Side-chain swaps in a nanobody against a DUF2835 protein

The target is a DUF2835 domain-containing protein from Gammaproteobacteria, and the sequence used may be one domain of it. The binder is a 124-residue nanobody, numbered sequentially along its chain rather than by an antibody scheme.

Target: MQKMRFSLSISTEQYQAYYQGAAKFVRVQTEDGRTLKFPASELQKYVSHEGIQGRFEIIFDDQHKLVRLDRL

Starting design: QVQLQQSGGGLVQAGGSLRLSCAASGRTSSVYWMGWFRQAPGKEREFVGGIDLVSSSTTYADSVRGRFTISRDDAKATVYLQMNSLKPEDTAVYYCATERPSSSYVELVTGDIWGQGTQVTVSS

Here is the predicted structure of the unmutated complex.
Amino acid sequence: MQKMRFSLSISTEQYQAYYQGAAKFVRVQTEDGRTLKFPASELQKYVSHEGIQGRFEIIFDDQHKLVRLDRL
Amino acid sequence: QVQLQQSGGGLVQAGGSLRLSCAASGRTSSVYWMGWFRQAPGKEREFVGGIDLVSSSTTYADSVRGRFTISRDDAKATVYLQMNSLKPEDTAVYYCATERPSSSYVELVTGDIWGQGTQVTVSS
Repeated sequence: MQKMRFSLSISTEQYQAYYQGAAKFVRVQTEDGRTLKFPASELQKYVSHEGIQGRFEIIFDDQHKLVRLDRL
Repeated sequence: QVQLQQSGGGLVQAGGSLRLSCAASGRTSSVYWMGWFRQAPGKEREFVGGIDLVSSSTTYADSVRGRFTISRDDAKATVYLQMNSLKPEDTAVYYCATERPSSSYVELVTGDIWGQGTQVTVSS
């Protein structure tokens, strides 16, 4: 189990870019300085008229399965 | 296969600016992310900044935020690192890197494909 935190500030237009091509993954900078990749669809419930804004916590396992993604 | 060719760099006085380039060749249609890293003598390699080539979203290490800017030129398959307000502690070999394609649902992005490195030296 790994738990990581990241902040994201992207516009609605930037978020829609993940659905216009072959690549469906978002890449975010974790607070400990690493880059994490996961499906952009996991952020859909956080989309607003301001895009996606906030600080998030993600938990995943050694088999690359998402356990939890929450806005803090 | 993807290859990364770096250019730019050199010697500059503190407060100066440099722009580094990282040009991708080969199967560039699968390059969705590019990161910049640096390694000073006797230190571990550290992340400098990265760009998500799908959204153009950029992220920077705290030590360079506000001074370094990543940009792209898709026609040339090239990503740039504009380094402003340079300090002696920015002296390092700078590397660009991208990931090997992966279908993992969630994972840490590693630099599996690296450029050759470019020396940046900032004199006081």

The starting design lays its CDR3 along a target strand, with binder E107 and V109 pairing backbone to backbone with target K37 and T35. Beside them, binder V106 and L108 rest on largely hydrophobic surface, Y105 reaches target E42, and E99 forms a salt bridge with target R27. CDR2 sits against the helix carrying target Q14, A17 and Y18, while CDR1 touches target A23, R27 and T35.

All structures and binding effects here are computed, and none is measured. Each trial makes one swap in the template, meaning the best design so far, and is compared with it.

Trial 1. With V106S in CDR3, computed binding goes down sharply. The valine packs against target F38, F60 and L66 while its backbone hydrogen-bonds to target H64. The serine variant cannot be placed with confidence, so its contacts are unknown. A small polar side chain probably leaves this hydrophobic patch poorly covered. The starting design remains the template.

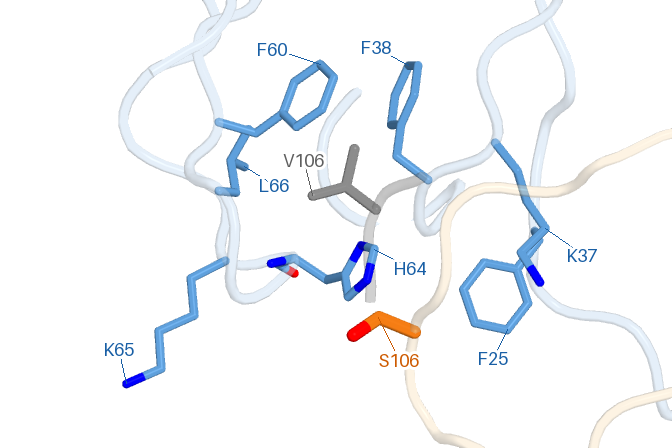
The V106S variant is laid onto the template's pose near target F38, F60, H64 and L66, with the old side chain gray, the new one orange and target residues blue. Only one of the repeated predictions is pictured each time, with dashes for its possible hydrogen bonds; the description keeps to bonds found in a majority of the models.

Trial 2. L108W, also in CDR3, comes out ahead in the prediction. Leucine touches target M4, R34 and L36. Tryptophan keeps these, extends to T30, T35 and F60, and hydrogen-bonds to Q2. The site seems to suit a broad ring with a polar group. Binder E99 also gains a salt bridge to target K37, although binder W33, F47 and S102 lose contacts with target T35, Q29 and K37, respectively. W108 joins the template.

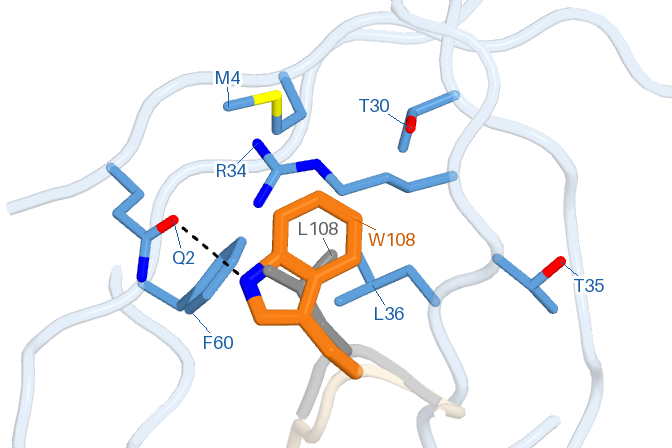
L108W is shown with target Q2, M4, T30, R34, T35, L36 and F60.

Trial 3. The V106D variant is expected to be a much weaker binder. In the current template, the valine lies against target L36, F60 and L66, and with aspartate no reliable pose emerges. Burying a carboxylate among nonpolar groups means stripping away its water with little in return, a likely reason for the drop. Valine stays.

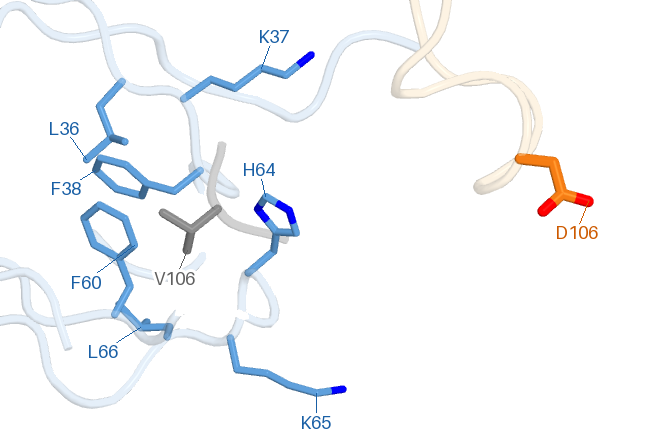
The V106D variant is laid onto the template's pose near target L36, F60, H64 and L66.

Trial 4. Y105F in CDR3 makes computed binding go down. Tyrosine packs on target P39, E42 and L66, and hydrogen-bonds to E42. Phenylalanine, which lacks only the hydroxyl, loses all of these and rests on target H64, which binder S104 no longer touches. The hydroxyl apparently holds the ring in place as well as supplying a bond, and the template keeps it.

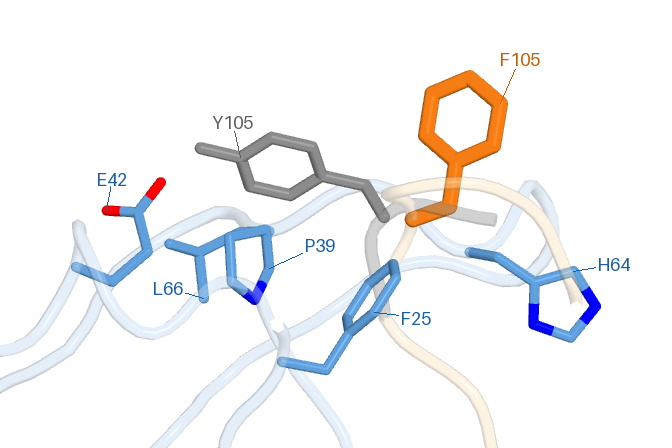
Y105F is shown with target P39, E42, H64 and L66.

Trial 5. V106Y comes out far behind in the prediction. The tyrosine leaves target L36 and F60 for F38, P39, H64, K65 and L66, and its backbone pairing shifts from H64 to K37. It also hydrogen-bonds to target E42, while binder Y105 loses that partner and meets target F25. The ring seems too large for the valine's site, and its new contacts come at the cost of a rearranged loop. The swap is dropped.

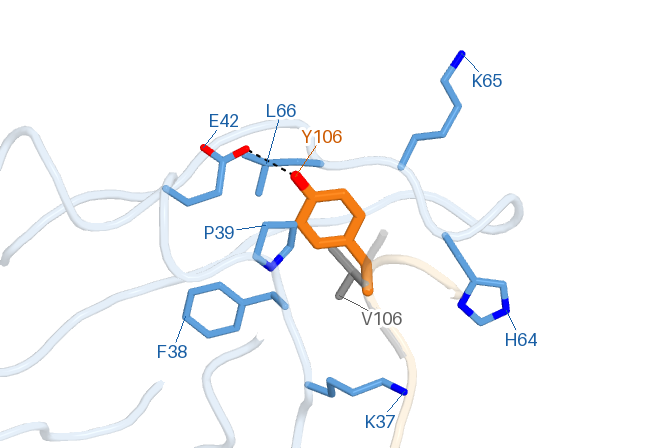
V106Y is shown with target K37, F38, P39, E42, H64, K65 and L66.

Trial 6. With Y32M in CDR1, computed binding goes up. Tyrosine rests on target A23, whereas methionine only grazes K24 and R27. Elsewhere, binder V54 gains contact with target K24. A flexible side chain may let the neighboring loops settle more closely, but these small changes do not clearly explain the gain. M32 is carried forward.

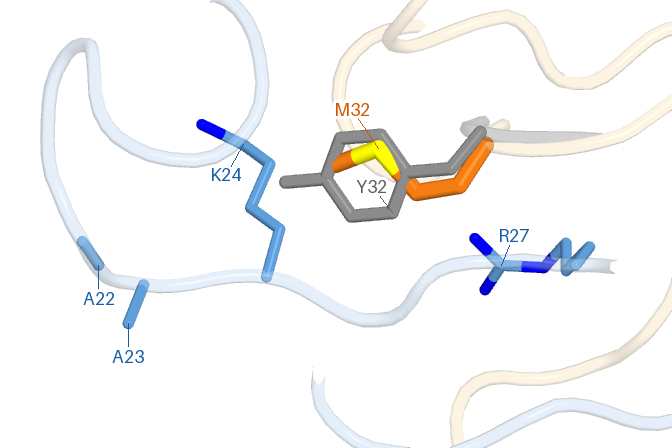
Y32M is shown with target A22, A23, K24 and R27.

Trial 7. V106L is expected to give a weaker binder. Leucine keeps the valine's contacts with target L36, F60 and L66, and adds F38 and H64. It retains a hydrogen bond to H64 but loses the backbone-to-backbone pairing there, and binder V54, E99 and S104 each lose packing. Hydrophobic character alone seems insufficient, with valine's compact shape better suited to the backbone geometry. The template is unchanged.

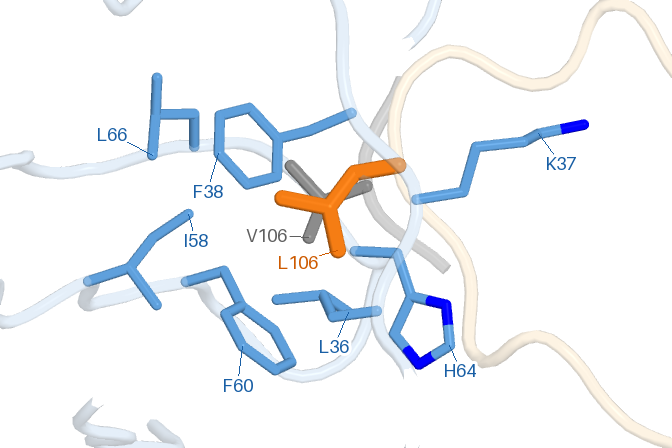
V106L is shown with target L36, F38, F60, H64 and L66.

Trial 8. After S102M in CDR3, computed binding goes down by a large margin. Serine only brushes target F25 and K37, and methionine packs against both. However, binder E107 loses its salt bridge to K37, D52 trades its bond to the backbone of target R27 for a salt bridge, and V54 leaves target K24. The extra bulk plausibly disturbs the polar contacts around it, so serine is retained.

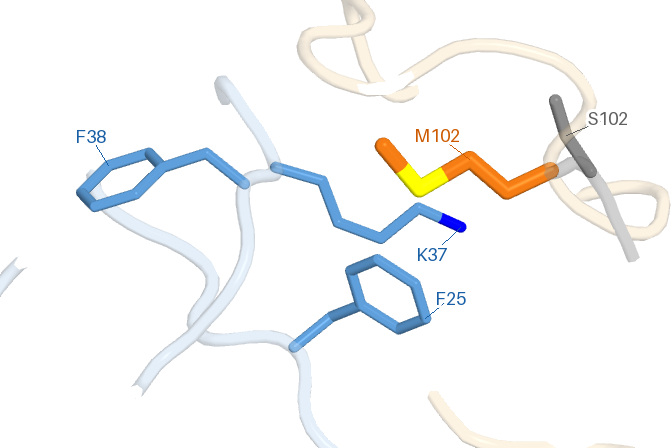
S102M is shown with target F25, K37 and F38.

Trial 9. E107M, in CDR3, comes out behind in the prediction. Methionine preserves both the backbone pairing and the packing with target K37, but it cannot form the glutamate's salt bridge. With no other contacts changing, this is fairly direct evidence that the negative charge helps. The template keeps E107.

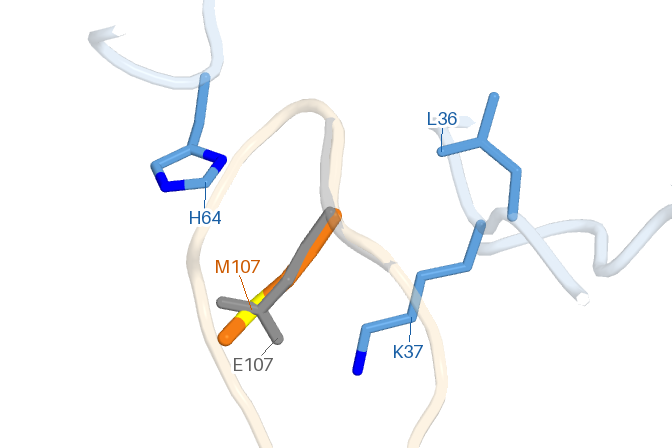
E107M is shown with target L36, K37 and H64.

Trial 10. T59Y in CDR2 is expected to make a stronger binder. Threonine touches only target Q29. Tyrosine keeps that contact and reaches T35, packing against it and forming a hydrogen bond. Its length and polar tip appear well suited to spanning these neighboring strands. Y59 enters the template.

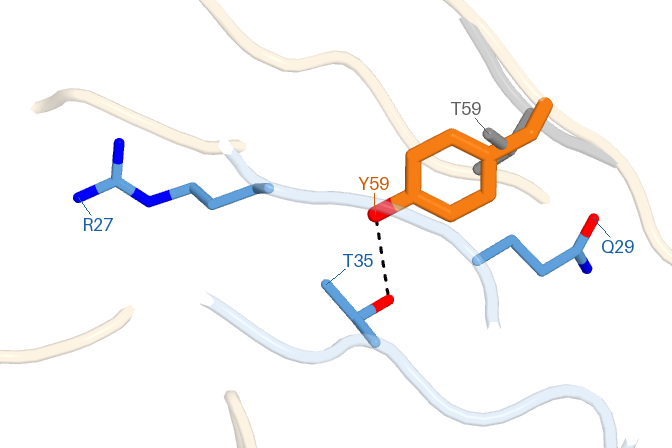
T59Y is shown with target R27, Q29 and T35.

Trial 11. W108Y leaves computed binding about the same. Tyrosine keeps the packing on target R34, L36 and F60, gives up M4, T30 and T35, and hydrogen-bonds to R34 instead of Q2. Binder M32 also loses contact with target K24. The new bond may compensate for the smaller ring. With no clear gain, tryptophan stays.

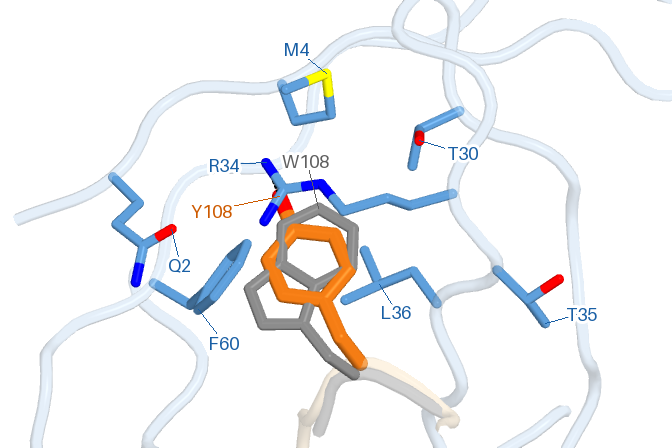
W108Y is shown with target Q2, M4, T30, R34, T35, L36 and F60.

Trial 12. With Y59V, the design comes out far behind in the prediction. Valine still touches target Q29 but loses both the packing and the hydrogen bond at T35. The backbone bond from binder Y60 to target Q29 also goes, as does the contact between binder M32 and target K24. Like the original threonine, valine seems too short to reach across the strands. Y59 is kept.

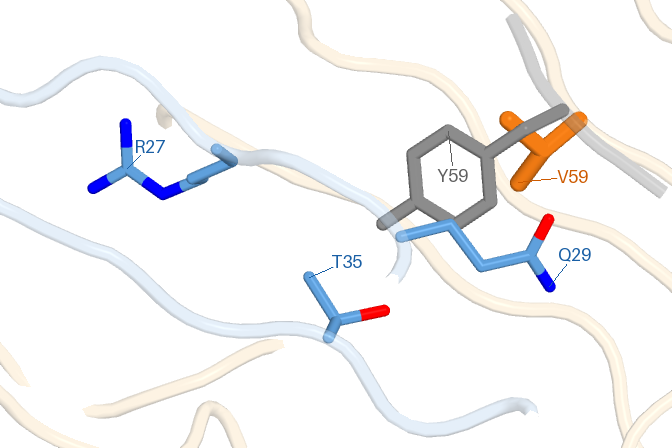
Y59V is shown with target R27, Q29 and T35.

Trial 13. Computed binding goes down steeply with D52I in CDR2. Aspartate hydrogen-bonds to target Y18 and to the backbone of R27, and packs on both residues. Isoleucine keeps only the packing on R27, and binder S55 loses its own bond to Y18. New bonds from binder R100 and S102 to target K37 do not make up the difference. The aspartate probably organizes a polar network that a hydrocarbon cannot sustain, and it remains in the template.

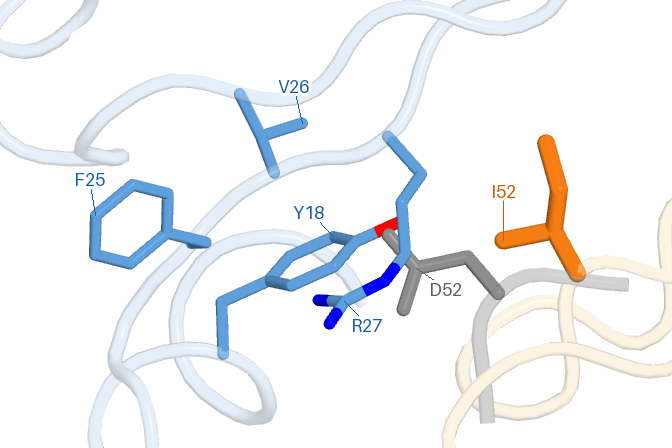
D52I is shown with target Y18, F25, V26 and R27.

Trial 14. The CDR2 swap S55M is expected to produce a far weaker binder. Both side chains touch target Q14 and Y18, and the backbone bond to Q14 survives. Methionine adds packing on I10 but loses the hydrogen bond to Y18, while binder M32 and V54 both leave target K24. The missing bond and the added bulk may each contribute. The swap is set aside.

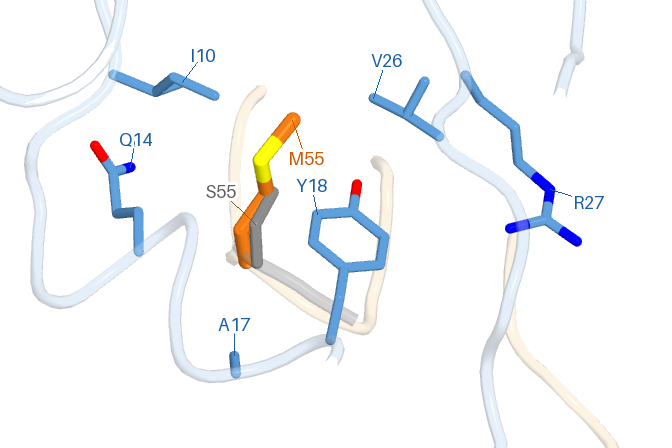
S55M is shown with target I10, Q14, A17 and Y18.

Trial 15. S55N comes out behind in the prediction. Asparagine reproduces the serine's contacts with target Q14 and Y18, including the hydrogen bonds, and the only loss is between binder V54 and target K24. The contacts explain little here, though the milder drop than with methionine suggests that polarity and small size both matter. Serine stays.

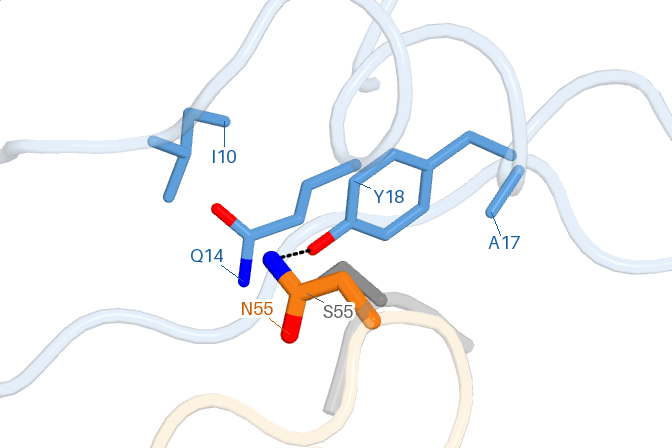
S55N is shown with target I10, Q14, A17 and Y18.

Trial 16. For W108F, computed binding goes down. Phenylalanine packs on target M4, R34, L36 and F60, but loses T30, T35 and the hydrogen bond to Q2. Binder M32 and V54 also leave target K24, with M32 moving to A23. Since tyrosine holds level here while phenylalanine and leucine trail tryptophan, a ring that can hydrogen-bond seems to be the useful feature. The template retains W108.

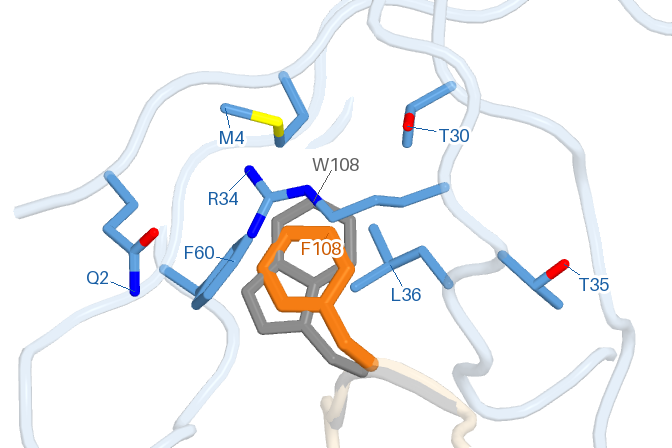
W108F is shown with target Q2, M4, T30, R34, T35, L36 and F60.

Trial 17. V106S, now made in the updated template, is again expected to be a much weaker binder. The valine covers target L36, F60 and L66 and pairs with the backbone of H64, while the serine variant has no dependable placement. The gains elsewhere apparently cannot replace this hydrophobic anchor, and valine is kept.

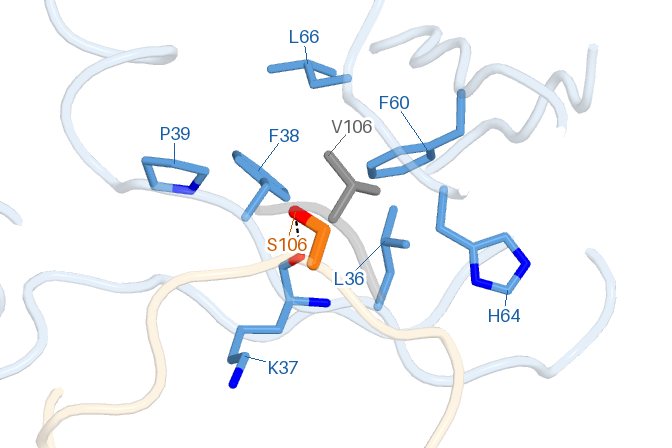
The V106S variant is laid onto the template's pose near target L36, F38, F60, H64 and L66.

The best design overall is the template from trial 10, which carries L108W, Y32M and T59Y. It comes out far ahead of the start in the prediction, and its interface is modelled with confidence.

Final design: QVQLQQSGGGLVQAGGSLRLSCAASGRTSSVMWMGWFRQAPGKEREFVGGIDLVSSSTYYADSVRGRFTISRDDAKATVYLQMNSLKPEDTAVYYCATERPSSSYVEWVTGDIWGQGTQVTVSS

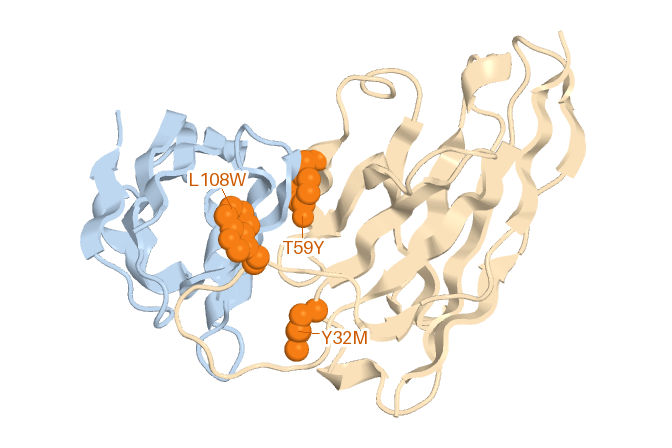
The whole final complex is shown with the target pale blue, the binder pale orange and the side chains that differ from the start as orange spheres.

For this target, the predictions favor a CDR3 that pairs with the backbone at target T35, K37 and H64 and presents a specific run of side chains. Binder position 105 needs tyrosine's hydroxyl for target E42. Position 106 needs a compact hydrophobe, valine, against target L36, F60 and L66. Position 107 prefers a negative charge beside target K37, and position 108 an aromatic ring that can hydrogen-bond, either tryptophan or tyrosine.

In CDR2, the predictions favor aspartate at 52 and serine at 55 around target Y18, with tyrosine at 59 spanning target Q29 and T35. In CDR1, methionine does better than tyrosine at 32, for reasons that remain unclear.

The changes to avoid are polar, charged or larger residues at 106, added bulk at 55 or 102, a short side chain at 59, and nonpolar replacements at 52, 105, 107 or 108. Extra packing that costs an existing hydrogen bond or salt bridge tends to lower computed binding.